A nanobody against a cyanobacterial HPt domain

The starting design is a nanobody of 125 residues that sits against a mostly helical face of an HPt domain-containing protein from Cyanophyceae. Both its pose and the binding effects described here are predictions from computer models, with nothing measured. Residues are numbered sequentially along each chain, without an antibody numbering scheme.

Target sequence: MSSNIPINLEYLNQISDGDEEFELELLNLFIEDAKQHLAVAEAAIKTQDFKTLEREAHHIKGSSGNVGAQTMQTVAYALEQQSLKQSLEEVPEKIESLKSYLQEIEVFVANR

Starting nanobody: QVQLQESGGGTVQPGGSLKLSCSAAPEIINARTVLGWFRQAPGQEREFVAGIDLFLGIPYYADSVKGRFTISRDNAMNAVYLQMNSVKAEDTAVYYCAALNIRLVLRGLYIADYWGQGTQVTVSS

Computed backbone of the complex, before any changes:
Amino acid sequence: MSSNIPINLEYLNQISDGDEEFELELLNLFIEDAKQHLAVAEAAIKTQDFKTLEREAHHIKGSSGNVGAQTMQTVAYALEQQSLKQSLEEVPEKIESLKSYLQEIEVFVANR
Amino acid sequence: QVQLQESGGGTVQPGGSLKLSCSAAPEIINARTVLGWFRQAPGQEREFVAGIDLFLGIPYYADSVKGRFTISRDNAMNAVYLQMNSVKAEDTAVYYCAALNIRLVLRGLYIADYWGQGTQVTVSS
Repeated sequence: MSSNIPINLEYLNQISDGDEEFELELLNLFIEDAKQHLAVAEAAIKTQDFKTLEREAHHIKGSSGNVGAQTMQTVAYALEQQSLKQSLEEVPEKIESLKSYLQEIEVFVANR
Repeated sequence: QVQLQESGGGTVQPGGSLKLSCSAAPEIINARTVLGWFRQAPGQEREFVAGIDLFLGIPYYADSVKGRFTISRDNAMNAVYLQMNSVKAEDTAVYYCAALNIRLVLRGLYIADYWGQGTQVTVSS
């Protein structure tokens, strides 16, 4: 088990009132929701739909923060900022980073 | 003390639109909270209409309103809105704001812990 997963476990335990079963339910909901929003964001790159990209990044930023995924929140914030500037600079790399972090969280949840 | 307060009810013509609002007292909000709406027509049981998970922003809809109603939340996560479009006569009811537990909602169980006082929506020509 890696100690470097992109989730603040102390925070997650706090907001769940120590209910580990609920922690896993919340993370599973987060993973499925974030995957859907990332797919929309990725498709928006092809059409340079910055309004959609901003909306999706804003959503992921908020949900990431609420589950203690601070690294993902930081990347989603940067993605949101690039969208506001109407710039694709580093946007594909940021989306791939978010996918990678989600995969790490999925592995963590599967091994709990 | 008022824990959930609705507003925005009224009369609307068939095919029209109406927006309902609900504000929630902060003390009833936590990571498990789904805020949403039930409705009850005269002589019928209350039925779930729509809800939204406040932490992740995931919406849930009854089949009868999908594609016509949209639920959303504000940035503070203390209020929700129900945008009712393409309304029909069968949408006439008292609409209640409600707070539910996500763990039950995920199992298809729509059981509210808290209720608002209700606001009347009437669809008539």

All three binding loops take part. In CDR1, A31 and R32 lie against the target's F22, and R32 reaches an acidic loop beside it. In CDR2, F55, L56 and I58 cover a largely nonpolar stretch that includes the target's I15, L26, L29 and F30. From CDR3, I102 and R103 also meet the target's F22, R103 pairs with nearby carboxylates, and L106 rests on the target's L29. Each round makes one substitution in the current lead, the best design so far, and is judged against it.

The first round tries F55->N in CDR2, where the phenylalanine packs against the target's I15 and N66 and makes a backbone hydrogen bond to N66. Predicted affinity decreases sharply. The variant has no reliable pose, so its contacts are unknown, but a small polar amide is probably a poor replacement for a broad nonpolar ring.

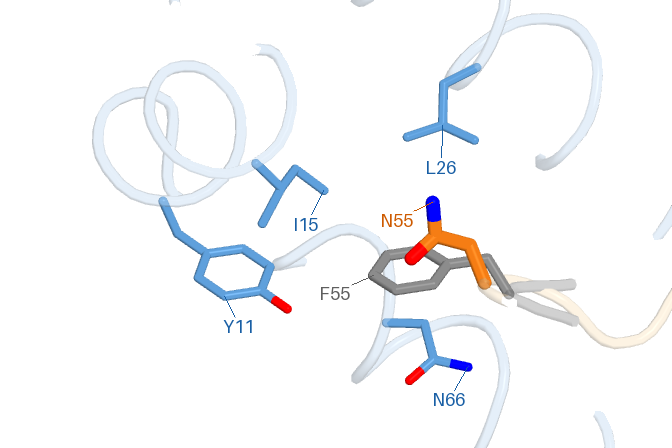
F55->N beside the target's Y11, I15, L26 and N66, with the old side chain in gray, the new one in orange and target residues in blue. Each close-up shows one of several predicted models, with close polar atoms joined by dashes; only those that persist from model to model count as bonds in the text.

R32->P replaces a CDR1 arginine that forms salt bridges with the target's D17 and D19, hydrogen-bonds to the backbone of S16 and lies against F22. The result is a large predicted loss, with no dependable model of the complex. Proline offers neither charge nor a hydrogen-bond donor, and it may also distort the loop.

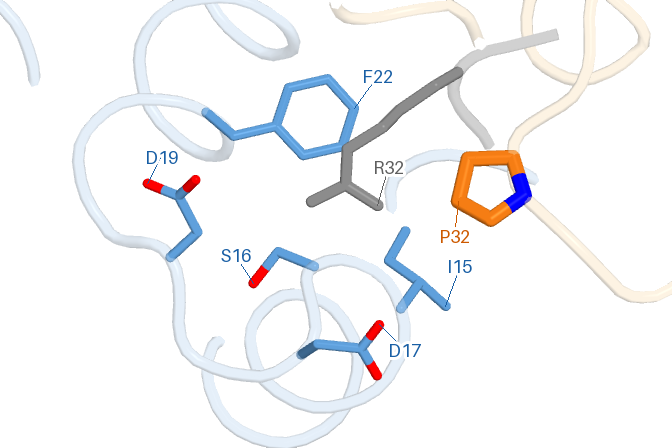
R32->P with the target's I15, S16, D17, D19 and F22.

F55->E puts a carboxylate in place of the ring that touches the target's I15 and N66. This is predicted to diminish binding greatly, and the pose is left uncertain. Burying a charge against nonpolar groups is costly, and the already acidic target may add repulsion.

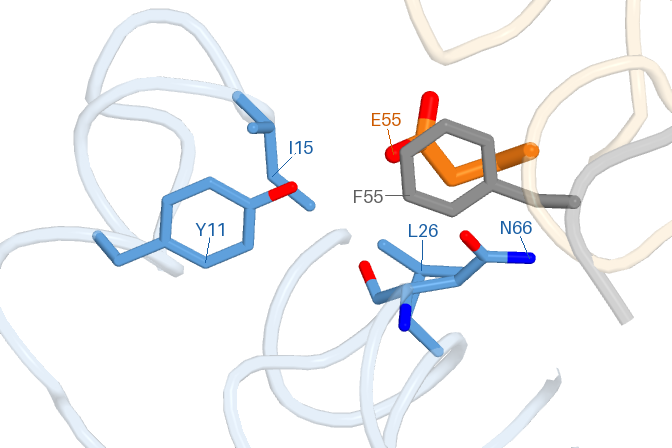
F55->E with the target's Y11, I15, L26 and N66.

Next comes G57->H, at a CDR2 glycine that only grazes the target's H59. The substitution is expected to hurt badly. No trustworthy pose emerges, and so slight an original contact does not explain the loss. The starting design remains the current lead.

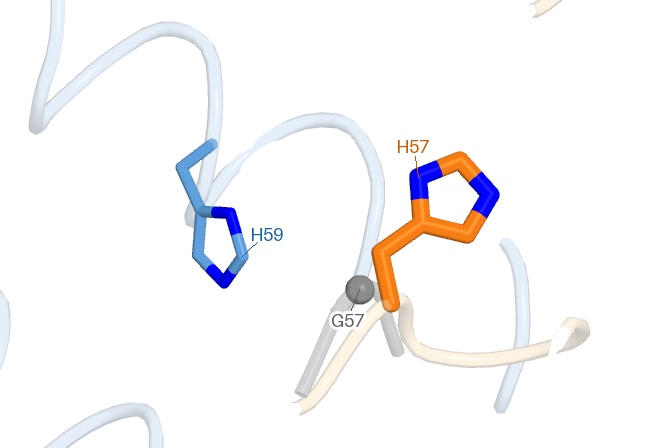
G57->H near the target's H59.

F55->L exchanges the ring lying against the target's I15 and N66 for a branched aliphatic side chain. Predicted affinity increases, and this variant becomes the current lead. L55 keeps the packing and backbone hydrogen bond with the target's N66 but now meets L26 instead of I15, while the binder's A31 loses its contact with F22. Leucine plausibly preserves the nonpolar character of the position and fits well against the helix bearing L26.

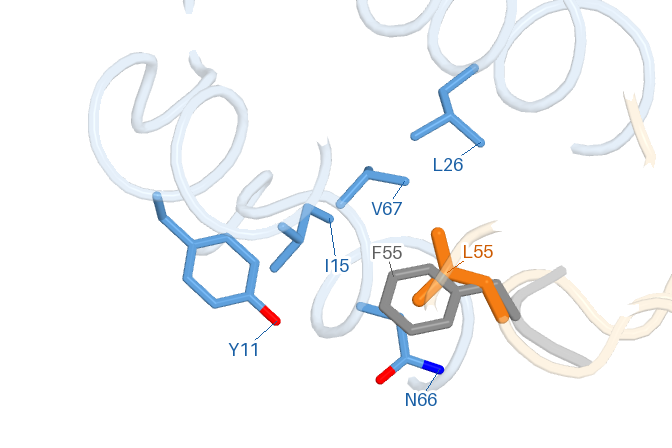
F55->L with the target's Y11, I15, L26, N66 and V67.

In CDR3, L109->R alters a residue with no persistent contact with the target. Predicted affinity is essentially unchanged, and the substitution is not kept. The arginine finds no steady partner either, which suggests that a positive charge does little unless it is placed within reach of the target's carboxylates.

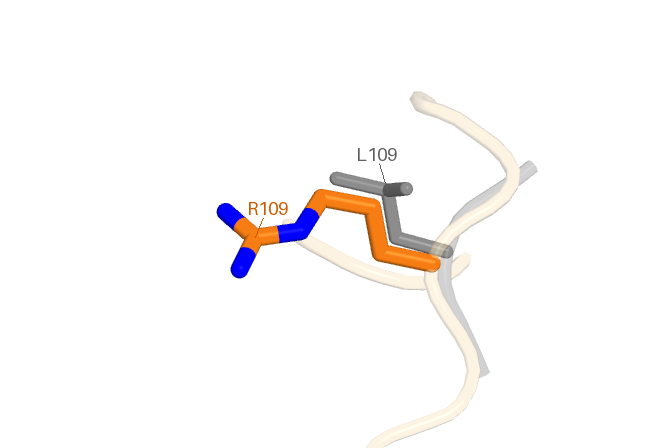
L109->R, with no target residue near enough to be drawn.

L55->G removes the side chain that now packs against the target's L26 and N66. A large predicted loss follows, and the complex cannot be modelled with confidence. Glycine could in principle still make the backbone hydrogen bond, so the result points to a need for nonpolar bulk, and perhaps for a less flexible loop.

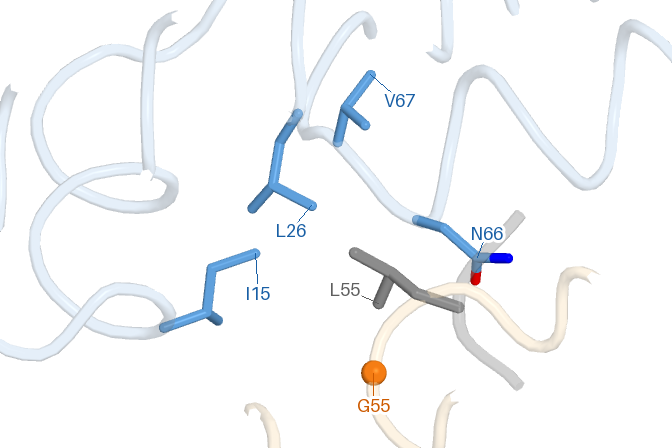
L55->G with the target's I15, L26, N66 and V67.

R103->Y changes the CDR3 arginine that bridges to the target's D19, E21 and E25 and leans on F22. It is predicted to be severely damaging, and yields no convincing pose. Tyrosine might pack against a phenylalanine, but it cannot balance a cluster of negative charges, which is probably the arginine's main job.

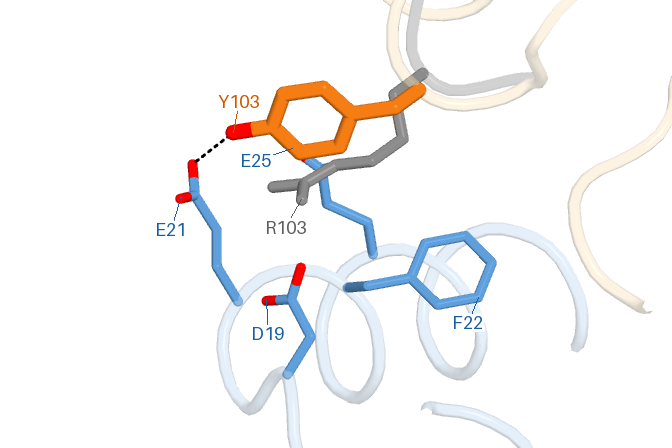
R103->Y with the target's D19, E21, F22 and E25.

R32->W places an indole where arginine engages the target's S16 backbone, D17, D19 and F22. Predicted affinity decreases steeply. W32 packs against the target's I15, S16 and F22, but the salt bridges and the hydrogen bond are gone. Elsewhere, the binder's A31 loses its contact with the target's I15, and R103 its salt bridge to E25. Together with the proline result, this suggests that the acidic loop needs a charged partner for which packing cannot stand in.

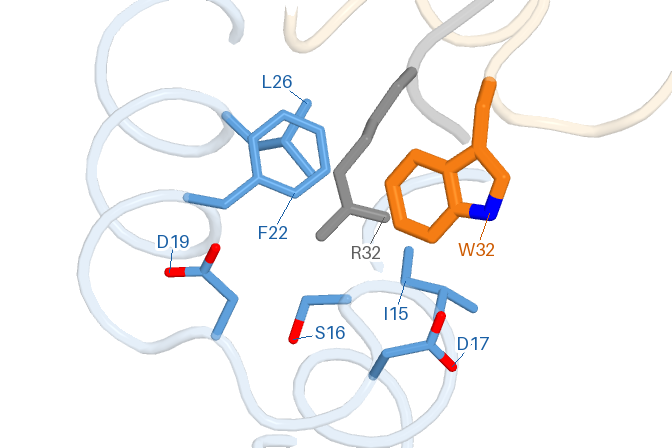
R32->W with the target's I15, S16, D17, D19, F22 and L26.

The following round tests L56->M in CDR2, where leucine in the current lead sits against the target's L29, F30 and S63. Binding is predicted to weaken greatly. Methionine still meets L29 and F30 but touches V67 instead of S63, and the binder's A31 and L106 lose their contacts with the target's I15 and L29, respectively. The longer, unbranched chain may seat the whole nanobody differently, a sign that shape matters here as well as hydrophobicity.

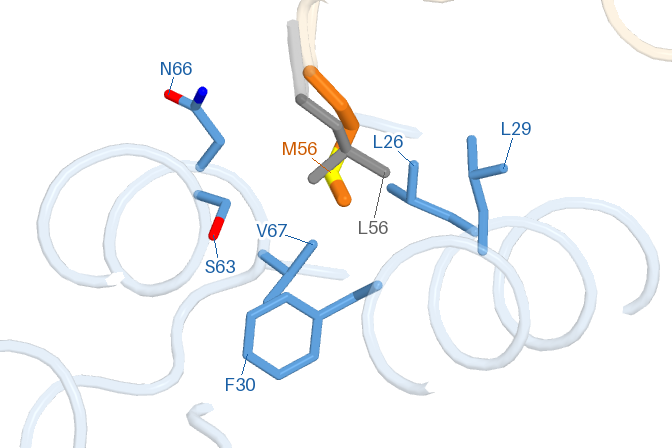
L56->M with the target's L26, L29, F30, S63, N66 and V67.

A31->I enlarges a CDR1 alanine that rests on the target's I15. The outcome is a predicted loss. Isoleucine gives up that contact and merely brushes the target's N66, and a new salt bridge between the binder's R107 and the target's E21 does not make up the difference. The branched side chain may be too large for the space that alanine occupies.

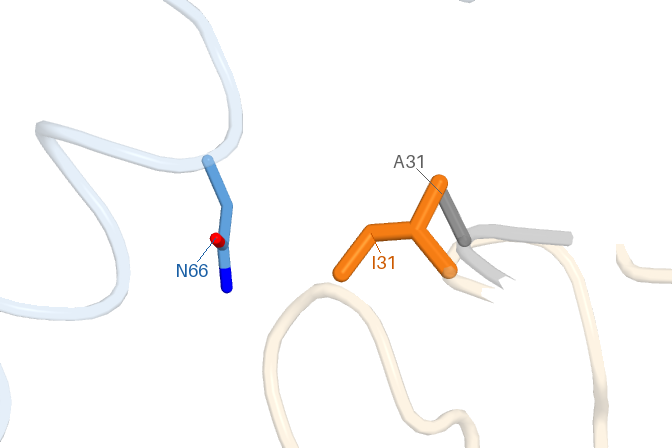
A31->I near the target's N66, with the old binder laid onto the new pose.

With L56->Y, an aromatic ring replaces the leucine nestled against the target's L29, F30 and S63. This is expected to hurt a great deal, and no reliable pose is found. Since methionine also fares poorly, the site seems to favor the compact, branched shape of leucine.

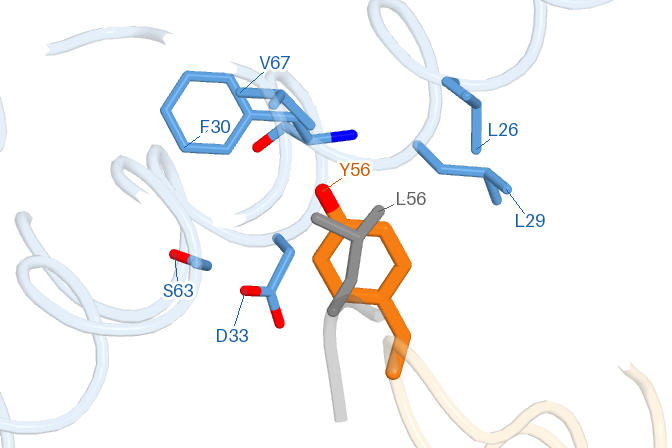
L56->Y with the target's L26, L29, F30, D33, S63 and V67.

I58->L swaps one isomer for another at a CDR2 position that packs against the target's L29 and D33. There is a large predicted loss. Leucine retains L29 but leaves D33, and the effect reaches CDR1: the binder's A31 comes off the target's I15, and R32 loses both its hydrogen bond to S16 and its packing on F22. Moving the branch point by one carbon may be enough to tilt the binder.

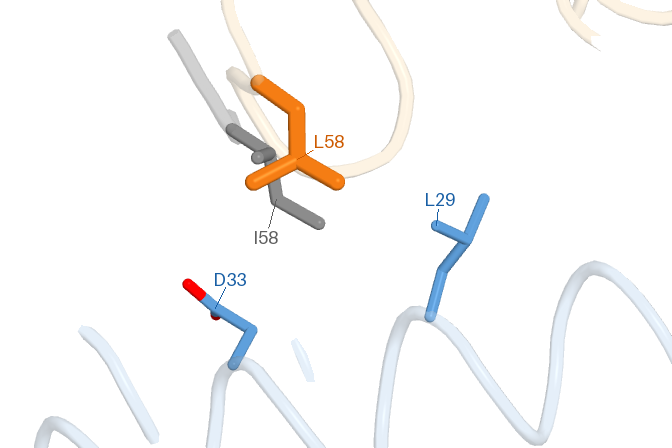
I58->L with the target's L29 and D33.

D53->L replaces a CDR2 aspartate that makes no lasting contact with the target. It is predicted to boost binding greatly, and the variant, now carrying L53 and L55, becomes the current lead. The new leucine only just reaches the target's L29, too little contact to explain the gain. More likely the benefit comes from removing a negative charge next to a nonpolar patch on an acidic target, or from a better-set loop.

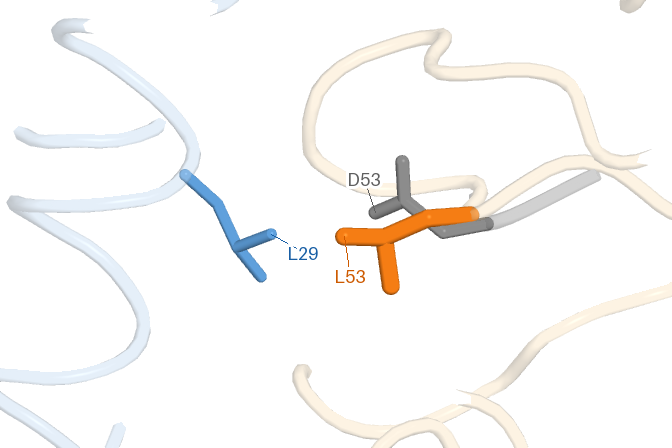
D53->L near the target's L29.

G57->H is now tried in this new background, where the glycine still only skims the target's H59. This time it is predicted to be tolerated, with no real gain, and is not adopted. Histidine touches H59 just as lightly, while the binder's framework residue M77 loses a contact with the target's N66. The contacts do not account for the contrast with the earlier attempt, but the effect of this substitution appears to depend on its neighbors at positions 53 and 55.

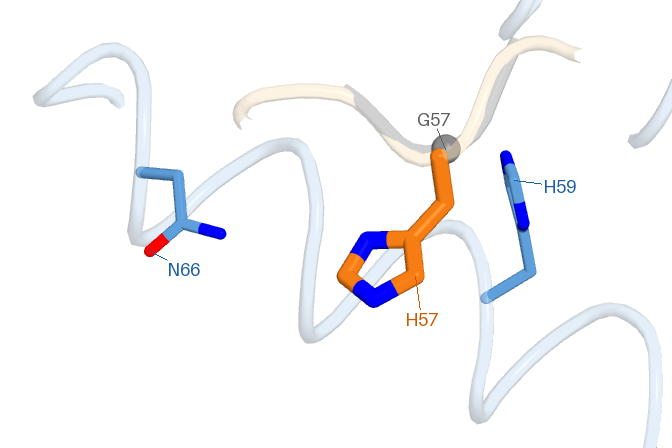
G57->H with the target's H59 and N66.

L106->K introduces a charge at the CDR3 leucine that lies on the target's L29. Predicted affinity holds steady, and the current lead is unchanged. Lysine also packs on L29, presumably through its methylene groups, with its amino group free to stay in water.

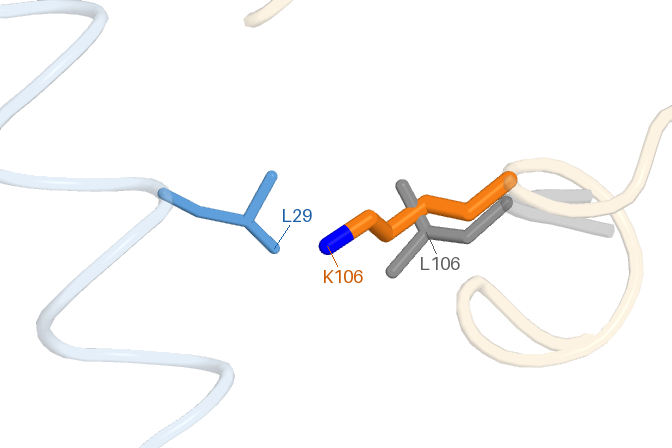
L106->K beside the target's L29.

L53->F enlarges the binder residue that lightly touches the target's L29. The change is predicted to be neutral, so leucine stays. The ring packs against both L26 and L29 of the target, yet the added contact brings no evident benefit. This fits the idea that the earlier gain at position 53 owes more to losing the aspartate than to filling space.

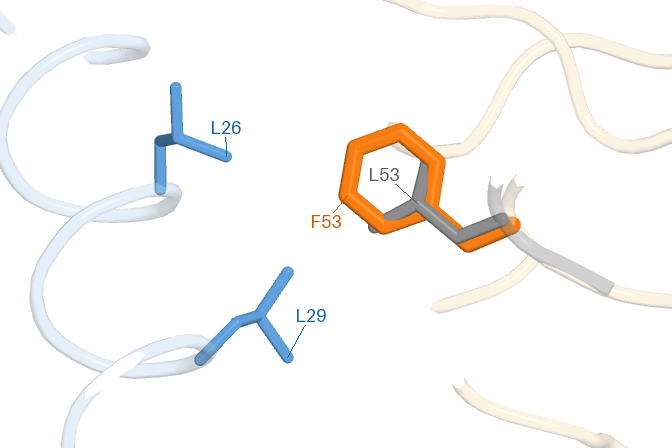
L53->F with the target's L26 and L29.

I102->A shortens a CDR3 side chain that packs against the target's F22. Predicted affinity decreases. Alanine makes no steady contact, and although the binder's R107 gains a salt bridge to the target's E25, that apparently does not repay the lost nonpolar cover over F22.

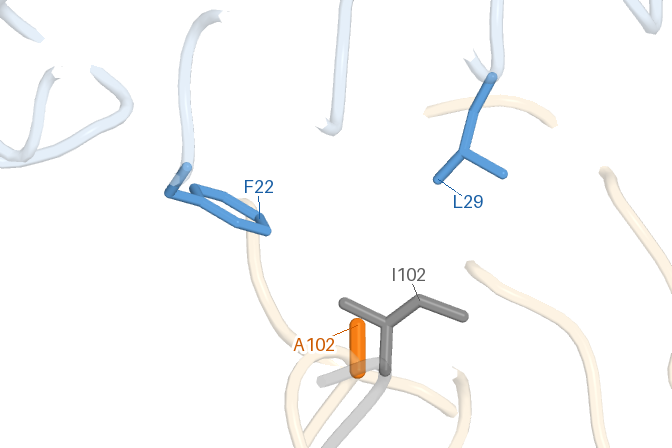
I102->A with the target's F22 and L29.

L55->W puts a large aromatic group where leucine packs against the target's L26 and N66 and makes a backbone hydrogen bond to N66. The substitution is predicted to be tolerated without improving binding, and is not carried forward. Tryptophan meets I15 instead of L26, as phenylalanine does in the starting design, and keeps the interactions with N66 while adding a hydrogen bond to that residue's backbone. The position evidently accepts sizeable nonpolar side chains of quite different shapes.

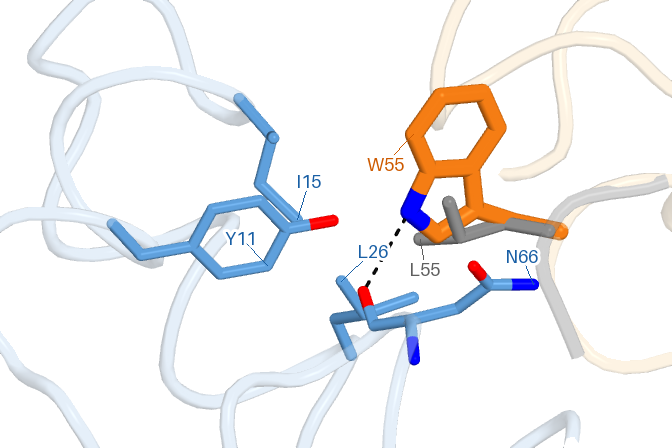
L55->W with the target's Y11, I15, L26 and N66.

The best design overall carries F55->L and D53->L. It has a confidently modelled interface and a large predicted gain in affinity over the start.

Final nanobody: QVQLQESGGGTVQPGGSLKLSCSAAPEIINARTVLGWFRQAPGQEREFVAGILLLLGIPYYADSVKGRFTISRDNAMNAVYLQMNSVKAEDTAVYYCAALNIRLVLRGLYIADYWGQGTQVTVSS

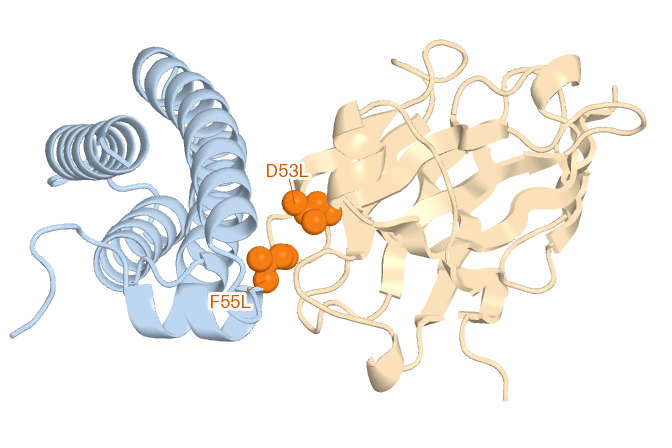
The whole final complex, with the target in pale blue, the binder in pale orange and the side chains that differ from the start as orange spheres.

The predictions favor a binder that serves two kinds of surface on this target. The acidic region formed by the target's D17, D19, E21 and E25 calls for the arginines at binder positions 32 and 103, which also join I102 in covering the target's F22. The nonpolar stretch around the target's L26, L29 and F30 calls for a hydrophobic CDR2: leucine at 56, isoleucine at 58, leucine or phenylalanine in place of aspartate at 53, and a substantial nonpolar residue such as leucine or tryptophan at 55, with its backbone hydrogen bond to the target's N66. Alanine is preferred over isoleucine at binder position 31, whereas 106 and 109 can take a positive charge with little predicted effect.

The changes to avoid, by the same predictions, are neutral replacements for either arginine, polar residues or glycine at 55, trimming of I102, and even conservative-looking swaps at 56 and 58. Histidine at 57 is at best neutral. Extra contacts alone are not predicted to improve binding, and the favored designs are those that match charge and shape while keeping a carboxylate away from the nonpolar patch.